User: The target is an archaeal RNA 2',3'-cyclic phosphodiesterase.

Target sequence: MRLFIAVDVPEDICSYLLKIQSGLDPAVKKTGSFHMTLKFLGDAGEQTKDRVTESLEKIKAEQFELELSELGAFPGRDYIRVIWIGTKENPILMKLQKDIENALESFGFKKELDFHPHLTLARVQTKMDFPDIKIENKKFKVDRFILYQSILKPGGPEYIKLKEIRLWPAAHK

Starting nanobody, numbered sequentially along the chain: DVQLQASGGGSVQAGGSLRLSCVASQNISIFFAIGWYRQVPGSQRERVALIFLKNTNYAGSVEGRFTISRDNAKNSIYLQMNNLKPEDSAVYYCRAQRFREYWGQGTQVTVSS

Computed backbone of the complex, before any changes:
Amino acid sequence: MRLFIAVDVPEDICSYLLKIQSGLDPAVKKTGSFHMTLKFLGDAGEQTKDRVTESLEKIKAEQFELELSELGAFPGRDYIRVIWIGTKENPILMKLQKDIENALESFGFKKELDFHPHLTLARVQTKMDFPDIKIENKKFKVDRFILYQSILKPGGPEYIKLKEIRLWPAAHK
Amino acid sequence: DVQLQASGGGSVQAGGSLRLSCVASQNISIFFAIGWYRQVPGSQRERVALIFLKNTNYAGSVEGRFTISRDNAKNSIYLQMNNLKPEDSAVYYCRAQRFREYWGQGTQVTVSS
């Protein structure tokens, strides 16, 4: 089974992202759901999935707030294959991703050397110019991360939540 | 951190061939994009050839003459350049990206008419 770890976005952010998607070139292949991937695990068996779940459950990380930043492209604006929206720098998110890497180090998964928080909006198969769309300052709370299974289907990938890991309430000052 | 070491540049007459090599300090299978860019002094770097996942893209000016390839076992990215023209003269940079981009130090290609 193909596994990855991600955070979801709430419904009001999903509605905003759908609005942004509607402004893209009609030829793009829009994503059907939104999530921020923290780590790809790749193919794993049931025993590995169970051990991964146990390791993730031990992570102690605080809740945090993310703010949408700018529209971007992979591999770059000169050759667009993926259109995405980033988030403003968040040290708690970066630490959470690092804690996930450390918790899974013994499993032999490839390390994410260059974590770049983003939400994928569309995949591009034809030449296009970078869209001129301004992103509003939208914020959302992150209170959990999810272990997902990805199943490739003819209509695109299907995602199954295998486990939700809740984050701890943020320390107040 | 990822380090890229480019080599294989040099001087050649028009119509000649060169093969550029780029060795990565890490397993290149982790990258979503690998490629070659070139820069003439006073200009911005331009894409020459790029592999993104399963898709390969070439600049129109080099299509049919240049071939990008990879050898995962050697952590290496190659650019075979055939039928070289004076306008291909530039510093060539290899690039690797999972999310952030990493660049080689560059290798000079000079094509004389």
């Amino acid at each position: 089974m193909r596994l990855f770890i991600a955070v979801d976005v709430p419904e009001d952010i999903c509605s905003y992202l759908l609005k942004i998607q509607s402004g893209l070139d009609p030829a793009v292949k829009k994503t059907g759901s939104f999530h921020m991937t923290l780590k790809f695990l790749g193919d794993a068996g049931e025993q590995t999935k169970d051990r991964v779940t146990e390791s993730l459950e031990k992570i102690k990380a605080e809740q945090f707030e993310l703010e949408l930043s700018e529209l971007g492209a992979f591999p770059g604006r000169d050759y667009i294959r993926v259109i995405w929206i980033g988030t403003k720098e968040n040290p708690i998110l970066m630490k959470l991703q690092k804690d996930i890497e450390n918790a899974l180090e013994s499993f032999g998964f490839k390390k994410e050397l260059d974590f770049h928080p983003h939400l994928t909006l569309a995949r591009v198969q034809t030449k296009m110019d970078f869209p001129d769309i301004k992103i509003e300052n939208k914020k959302f709370k992150v209170d959990r991360f999810i272990l997902y299974q990805s199943i490739l289907k003819p209509g695109g990938p299907e995602y199954i939540k295998l486990k939700e890991i809740r984050l701890w309430p943020a320390a107040h000052k | 951190d990822v380090q890229l070491q480019a080599s294989g540049g040099g001087s050649v007459q028009a119509g000649g061939s060169l093969r550029l090599s780029c060795v990565a300090s890490q397993n290149i299978s982790i990258f979503f994009a690998i490629g070659w860019y070139r820069q003439v002094p006073g200009s911005q770097r331009e894409r020459v050839a790029l592999i993104f996942l399963k898709n390969t893209n070439y600049a129109g000016s080099v299509e049919g003459r240049f071939t990008i390839s990879r050898d995962n076992a050697k952590n290496s990215i190659y650019l075979q350049m055939n039928n070289l023209k004076p306008e291909d003269s530039a510093v060539y940079y290899c690039r690797a990206q999972r999310f952030r981009e990493y660049w080689g130090q560059g290798t000079q290609v000079t094509v004389s008419s």

Every structure and effect discussed here is a computed prediction, with no binding measurements behind it.

What does R95->Y in the binder's CDR3 do?

Advisor: It is predicted to diminish binding sharply. The binder's R95 hydrogen-bonds to the backbone of the target's P75, and with tyrosine the complex cannot be placed reliably. A rigid ring probably cannot put a donor where the long, flexible arginine does. The starting design stays as the reference, the best so far, on which each new design builds.

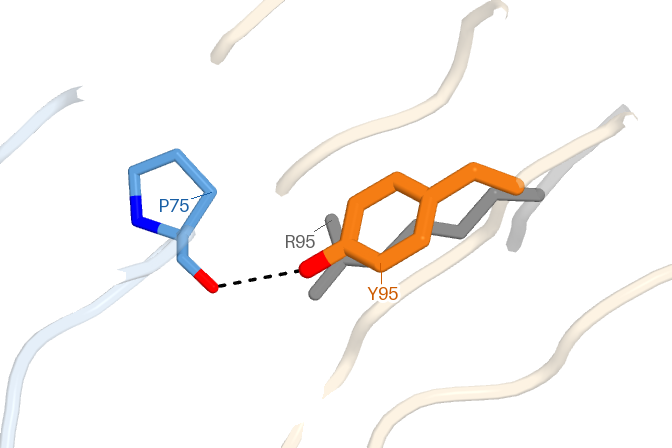
R95->Y is shown beside the target's P75, with the old side chain gray, the new one orange and target residues blue. Only one of the repeated predictions is pictured each time, with dashes for its possible hydrogen bonds; a bond that most other predictions lack is treated as absent in the text.

User: What about N57->M in CDR2, with R98->W and R100->H in CDR3?

Advisor: This design is predicted to be very harmful. In the reference, N57 rests against the target's Y79, while R98 and R100 form salt bridges with its E112 and D114. Tryptophan is neutral and histidine mostly so, and losing both charge pairs may explain why no dependable binding mode emerges. The three effects cannot be separated.

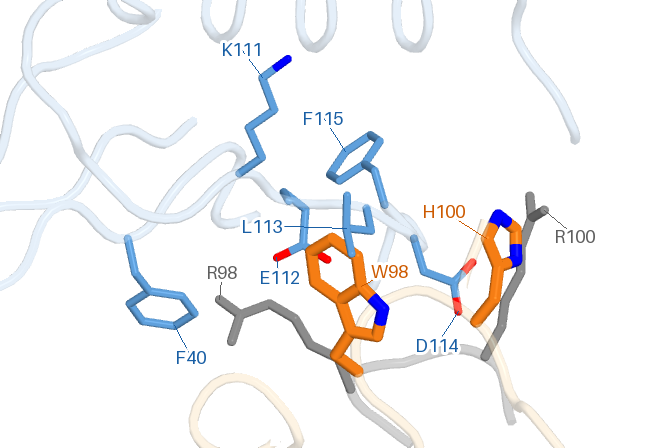
R98->W and R100->H are laid onto the reference pose near the target's E112, L113 and D114.

User: How does the binder fare with F32->V in CDR1 and L50->K in CDR2?

Advisor: The pair is predicted to diminish binding greatly. F32 only grazes the target's F40, but L50 lies against its P75 and Y79. The variant's position is uncertain. Lysine may bring an unwelcome charge between those rings, or the smaller valine may leave CDR1 less well supported.

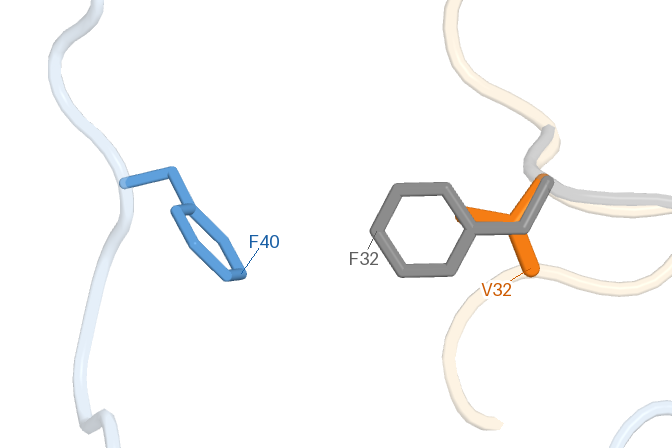
F32->V is laid onto the reference pose next to the target's F40.

User: And Q97->I with R100->K, both in CDR3?

Advisor: They are predicted to be harmful, though less so than the earlier designs. Q97 touches the target's P75 and hydrogen-bonds to its backbone, while R100 holds the target's D114 through both backbone and side chain. Isoleucine has no polar group, and lysine keeps the charge but lacks arginine's broad hydrogen-bonding tip. Without a trustworthy arrangement for the variant, it is unclear which matters.

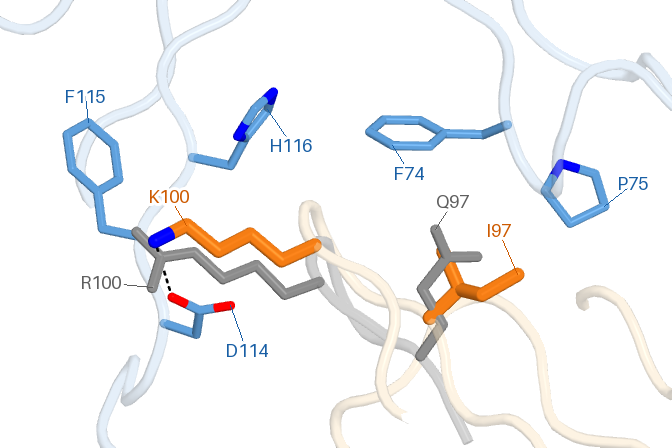
Q97->I and R100->K appear with the target's F74, P75, D114 and H116.

User: Suppose CDR3 takes R98->Y, F99->M and E101->Y.

Advisor: That is predicted to diminish binding severely. E101 has no lasting contact with the target, but R98 pairs with its E112, and F99 nestles against its F74, H116 and H118. The new docking is unresolved. Plausibly, tyrosine forfeits the salt bridge and methionine fits that cluster of rings less well than a flat phenyl group.

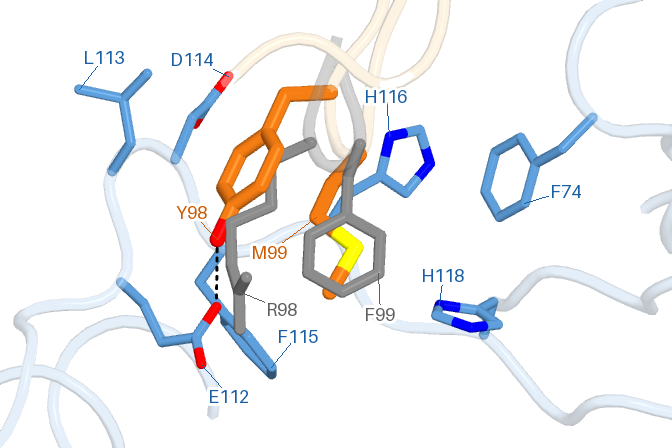
R98->Y and F99->M are shown with the target's F74, E112, H116 and H118.

User: What happens with N55->I in CDR2, plus R95->N and Q97->I?

Advisor: The combination is predicted to be highly harmful. N55 just brushes the target's Y79, whereas R95 and Q97 both hydrogen-bond to the backbone of its P75. Asparagine is probably too short to stand in for arginine, so both bonds may go at once. That fits the result for R95->Y, though this complex is too uncertain to confirm it.

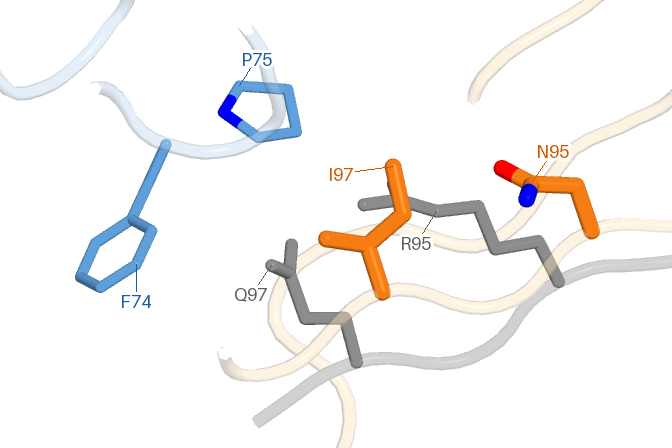
R95->N and Q97->I are drawn near the target's F74 and P75.

User: What does Y102->R, at the end of CDR3, do?

Advisor: It is predicted to boost binding. Tyrosine merely leans on the target's D114, while arginine forms a salt bridge with it. The binder's F99 also gains contact with D114, including a hydrogen bond through the backbone. A positive side chain appears to suit this acidic spot and may help seat the neighbouring loop. This design becomes the reference.

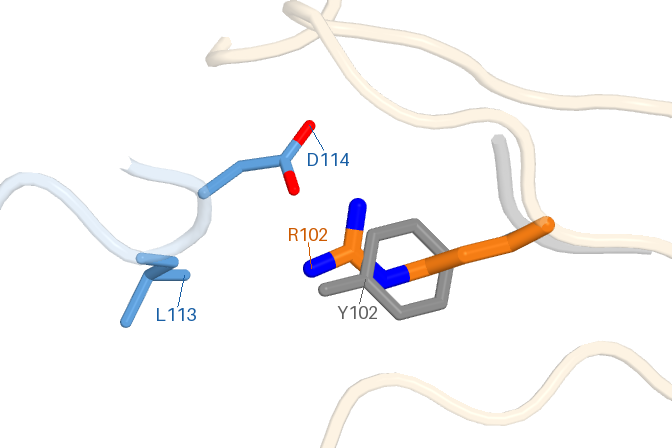
Y102->R is shown beside the target's L113 and D114.

User: With R102 in place, how do S29->Q in CDR1 and Q97->K fare?

Advisor: They are predicted to be very harmful. In this reference S29 hardly reaches the target's K110, while Q97 still bonds to the backbone of its P75. No convincing complex forms for the variant. Lysine may fit poorly there, with its charge close in sequence to the binder's own R95, but S29->Q could also contribute.

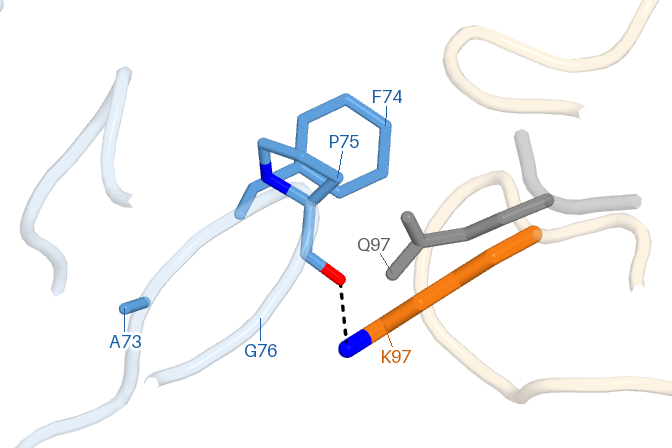
Q97->K appears alongside the target's A73, F74, P75 and G76.

User: Take F52->V in CDR2 together with Q97->F and F99->R.

Advisor: Together they are predicted to diminish binding drastically. F52 covers the target's P75 and R81, Q97 meets its P75, and F99 touches its F74, E112, D114, H116 and H118. The design removes two well-placed rings and adds a bulky one at 97. Any of these could account for the ill-defined binding mode.

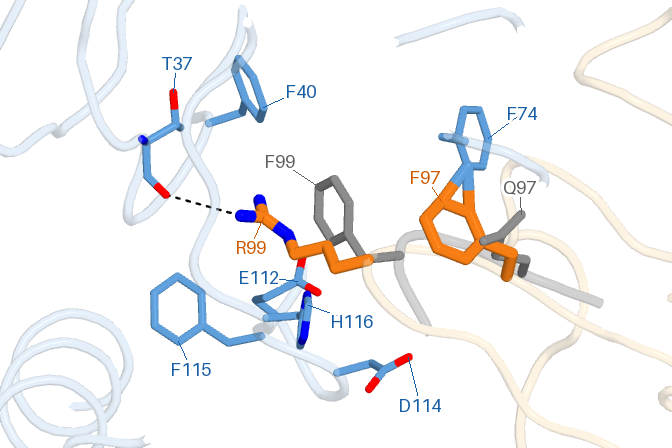
Q97->F and F99->R are shown with target residues including F74, E112, D114 and H116.

User: What about Q97->E with R100->L?

Advisor: This pair is predicted to be strongly harmful, and the binder finds no clear placement. In the reference, Q97 bonds to the backbone of the target's P75, and R100 uses its own backbone to bond to the target's D114. Leucine could in principle keep that bond, but it removes a positive charge near an acidic stretch just as glutamate adds a negative one.

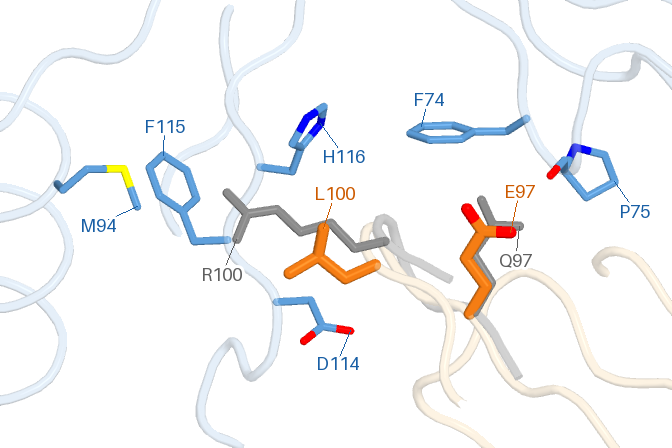
Q97->E and R100->L are drawn with the target's F74, P75, D114 and H116.

User: And Q97->E by itself?

Advisor: Alone, it is also predicted to diminish binding greatly, so the previous loss does not require R100->L. Glutamate has nearly the shape of glutamine, but cannot donate a hydrogen bond to the backbone of the target's P75. The variant's geometry is unreliable, yet a reasonable inference is that a negative charge facing a carbonyl oxygen and a nonpolar ring is costly.

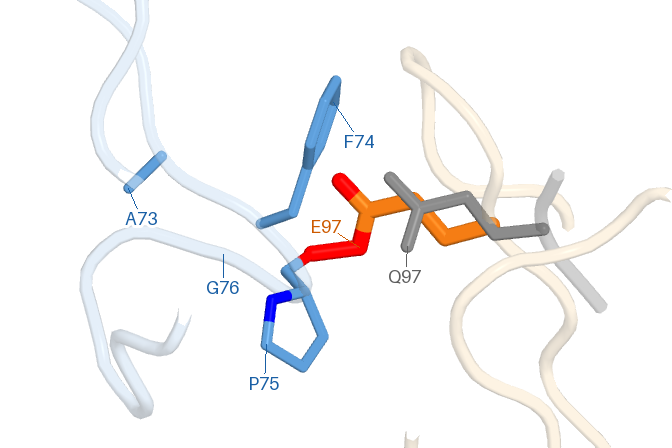
Q97->E is shown near the target's F74, P75 and G76.

User: How about I30->L in CDR1, with R98->I and F99->K?

Advisor: These substitutions are predicted to be very harmful. I30 sits against the target's L113, and leucine is a conservative replacement. The other two remove the salt bridge to the target's E112 and the ring lying against its F74, H116 and H118. They seem the likelier causes, although the variant gives no credible structure to check.

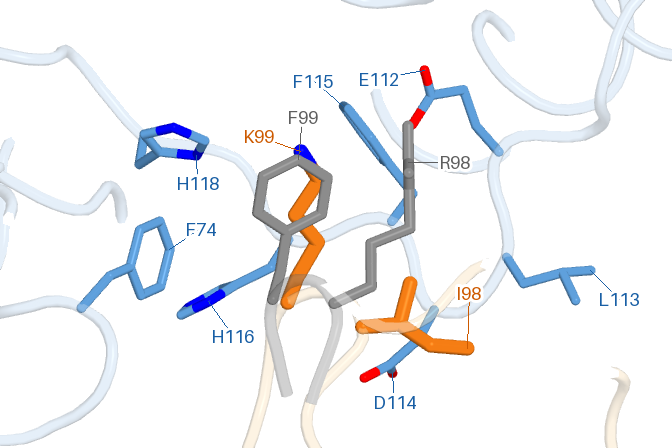
R98->I and F99->K appear with the target's F74, E112, H116 and H118.

User: What do F52->Y and N55->E do in CDR2?

Advisor: The pair is predicted to be helpful. Y52 keeps the contacts that phenylalanine makes with the target's P75 and R81. N55 has no stable partner in the reference, whereas E55 hydrogen-bonds to the target's Y79 and forms a salt bridge with its R81. These new bonds are the likely source of the gain, though neither substitution is tested alone. Both join R102 in the new reference.

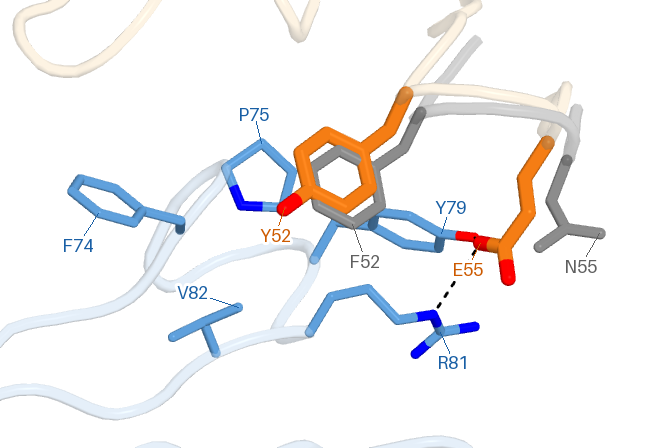
F52->Y and N55->E are shown with the target's P75, Y79 and R81.

User: From there, what follows from E55->K, R98->G and R100->S?

Advisor: The design is predicted to diminish binding steeply. E55 pairs with the target's R81, R98 with its E112, and R100 lies along its D114 and H116. Lysine would put like charges together at R81, while glycine and serine strip CDR3 of two long, positive side chains. Charge matching probably suffers in both loops, and the binder's orientation becomes uncertain.

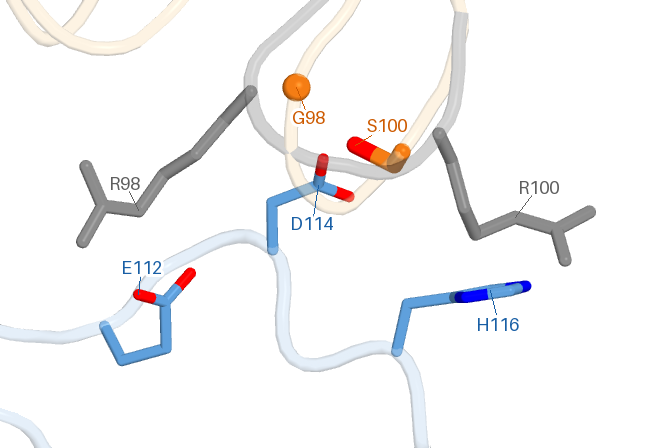
R98->G and R100->S are laid onto the reference pose by the target's E112, D114 and H116.

User: And L53->K and N57->D in CDR2, with Q97->V?

Advisor: This set is predicted to boost binding, and it becomes the reference. Position 53 has no consistent target contact before or after, and D57 rests on the target's Y79 as asparagine does. V97 gives up the hydrogen bond to the target's P75 and only skims that residue. Elsewhere in the binder, A33 gains contact with P75 as L50 loses it, and Y52 now reaches the target's Y79.

The contacts do not clearly explain the gain, and no single substitution can be credited. They do show that the hydrogen bond from 97 is dispensable in this setting.

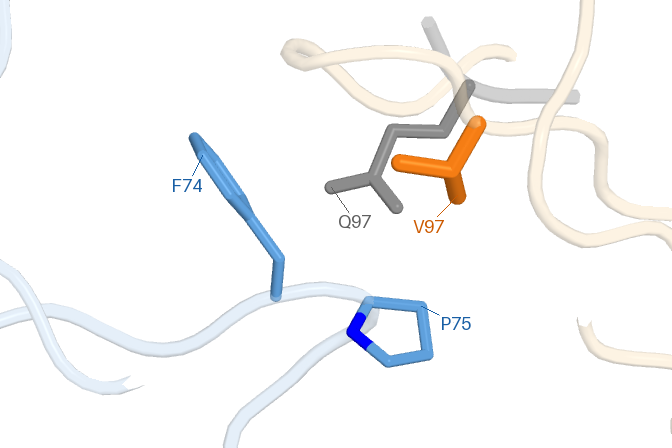
Q97->V is drawn next to the target's F74 and P75.

User: Which design is best overall?

Advisor: The one carrying F52->Y, L53->K, N55->E, N57->D, Q97->V and Y102->R. It is predicted to bind far better than the start, with moderate confidence in the modelled interface.

Final sequence: DVQLQASGGGSVQAGGSLRLSCVASQNISIFFAIGWYRQVPGSQRERVALIYKKETDYAGSVEGRFTISRDNAKNSIYLQMNNLKPEDSAVYYCRAVRFRERWGQGTQVTVSS

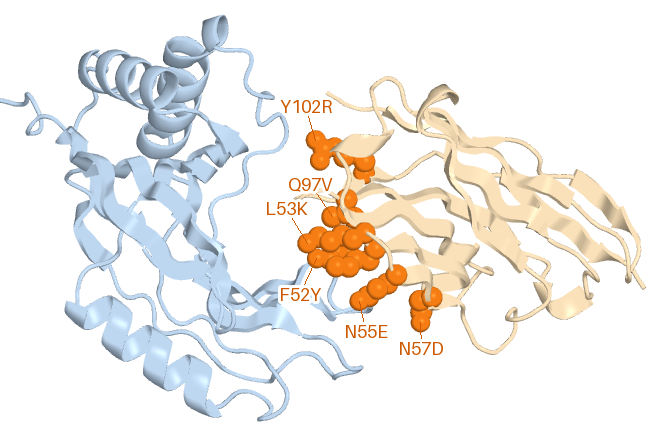
The whole final complex shows the target in pale blue and the binder in pale orange, with side chains that differ from the start as orange spheres.

User: What does this target want from a binder?

Advisor: The predictions favor positive CDR3 side chains facing the target's acidic loop: R98 for E112, and R100 and R102 for D114. R102 has the clearest support, as the only gain from a single substitution. Among these arginines, the binder's F99 supplies a ring for the target's F74, H116 and H118, and the backbones of F99 and R100 also bond to D114.

Around the target's P75, Y79 and R81, the predictions favor an aromatic residue at binder position 52, an acid at 55 and a long hydrogen-bond donor, arginine, at 95. The binder's A33, L50 and D57 add close contacts. Its framework residues Y37 and R47 hold the target's D78, though neither is ever varied.

The predictions argue against tyrosine at 95 and glutamate at 97, each very harmful alone. Position 97 accommodates glutamine or, in the final setting, a small valine, while designs with isoleucine, lysine or phenylalanine there fare worse. Replacing R98, F99 or R100, or putting lysine at 50 or 55, also looks unfavorable, though that evidence comes only from combined substitutions.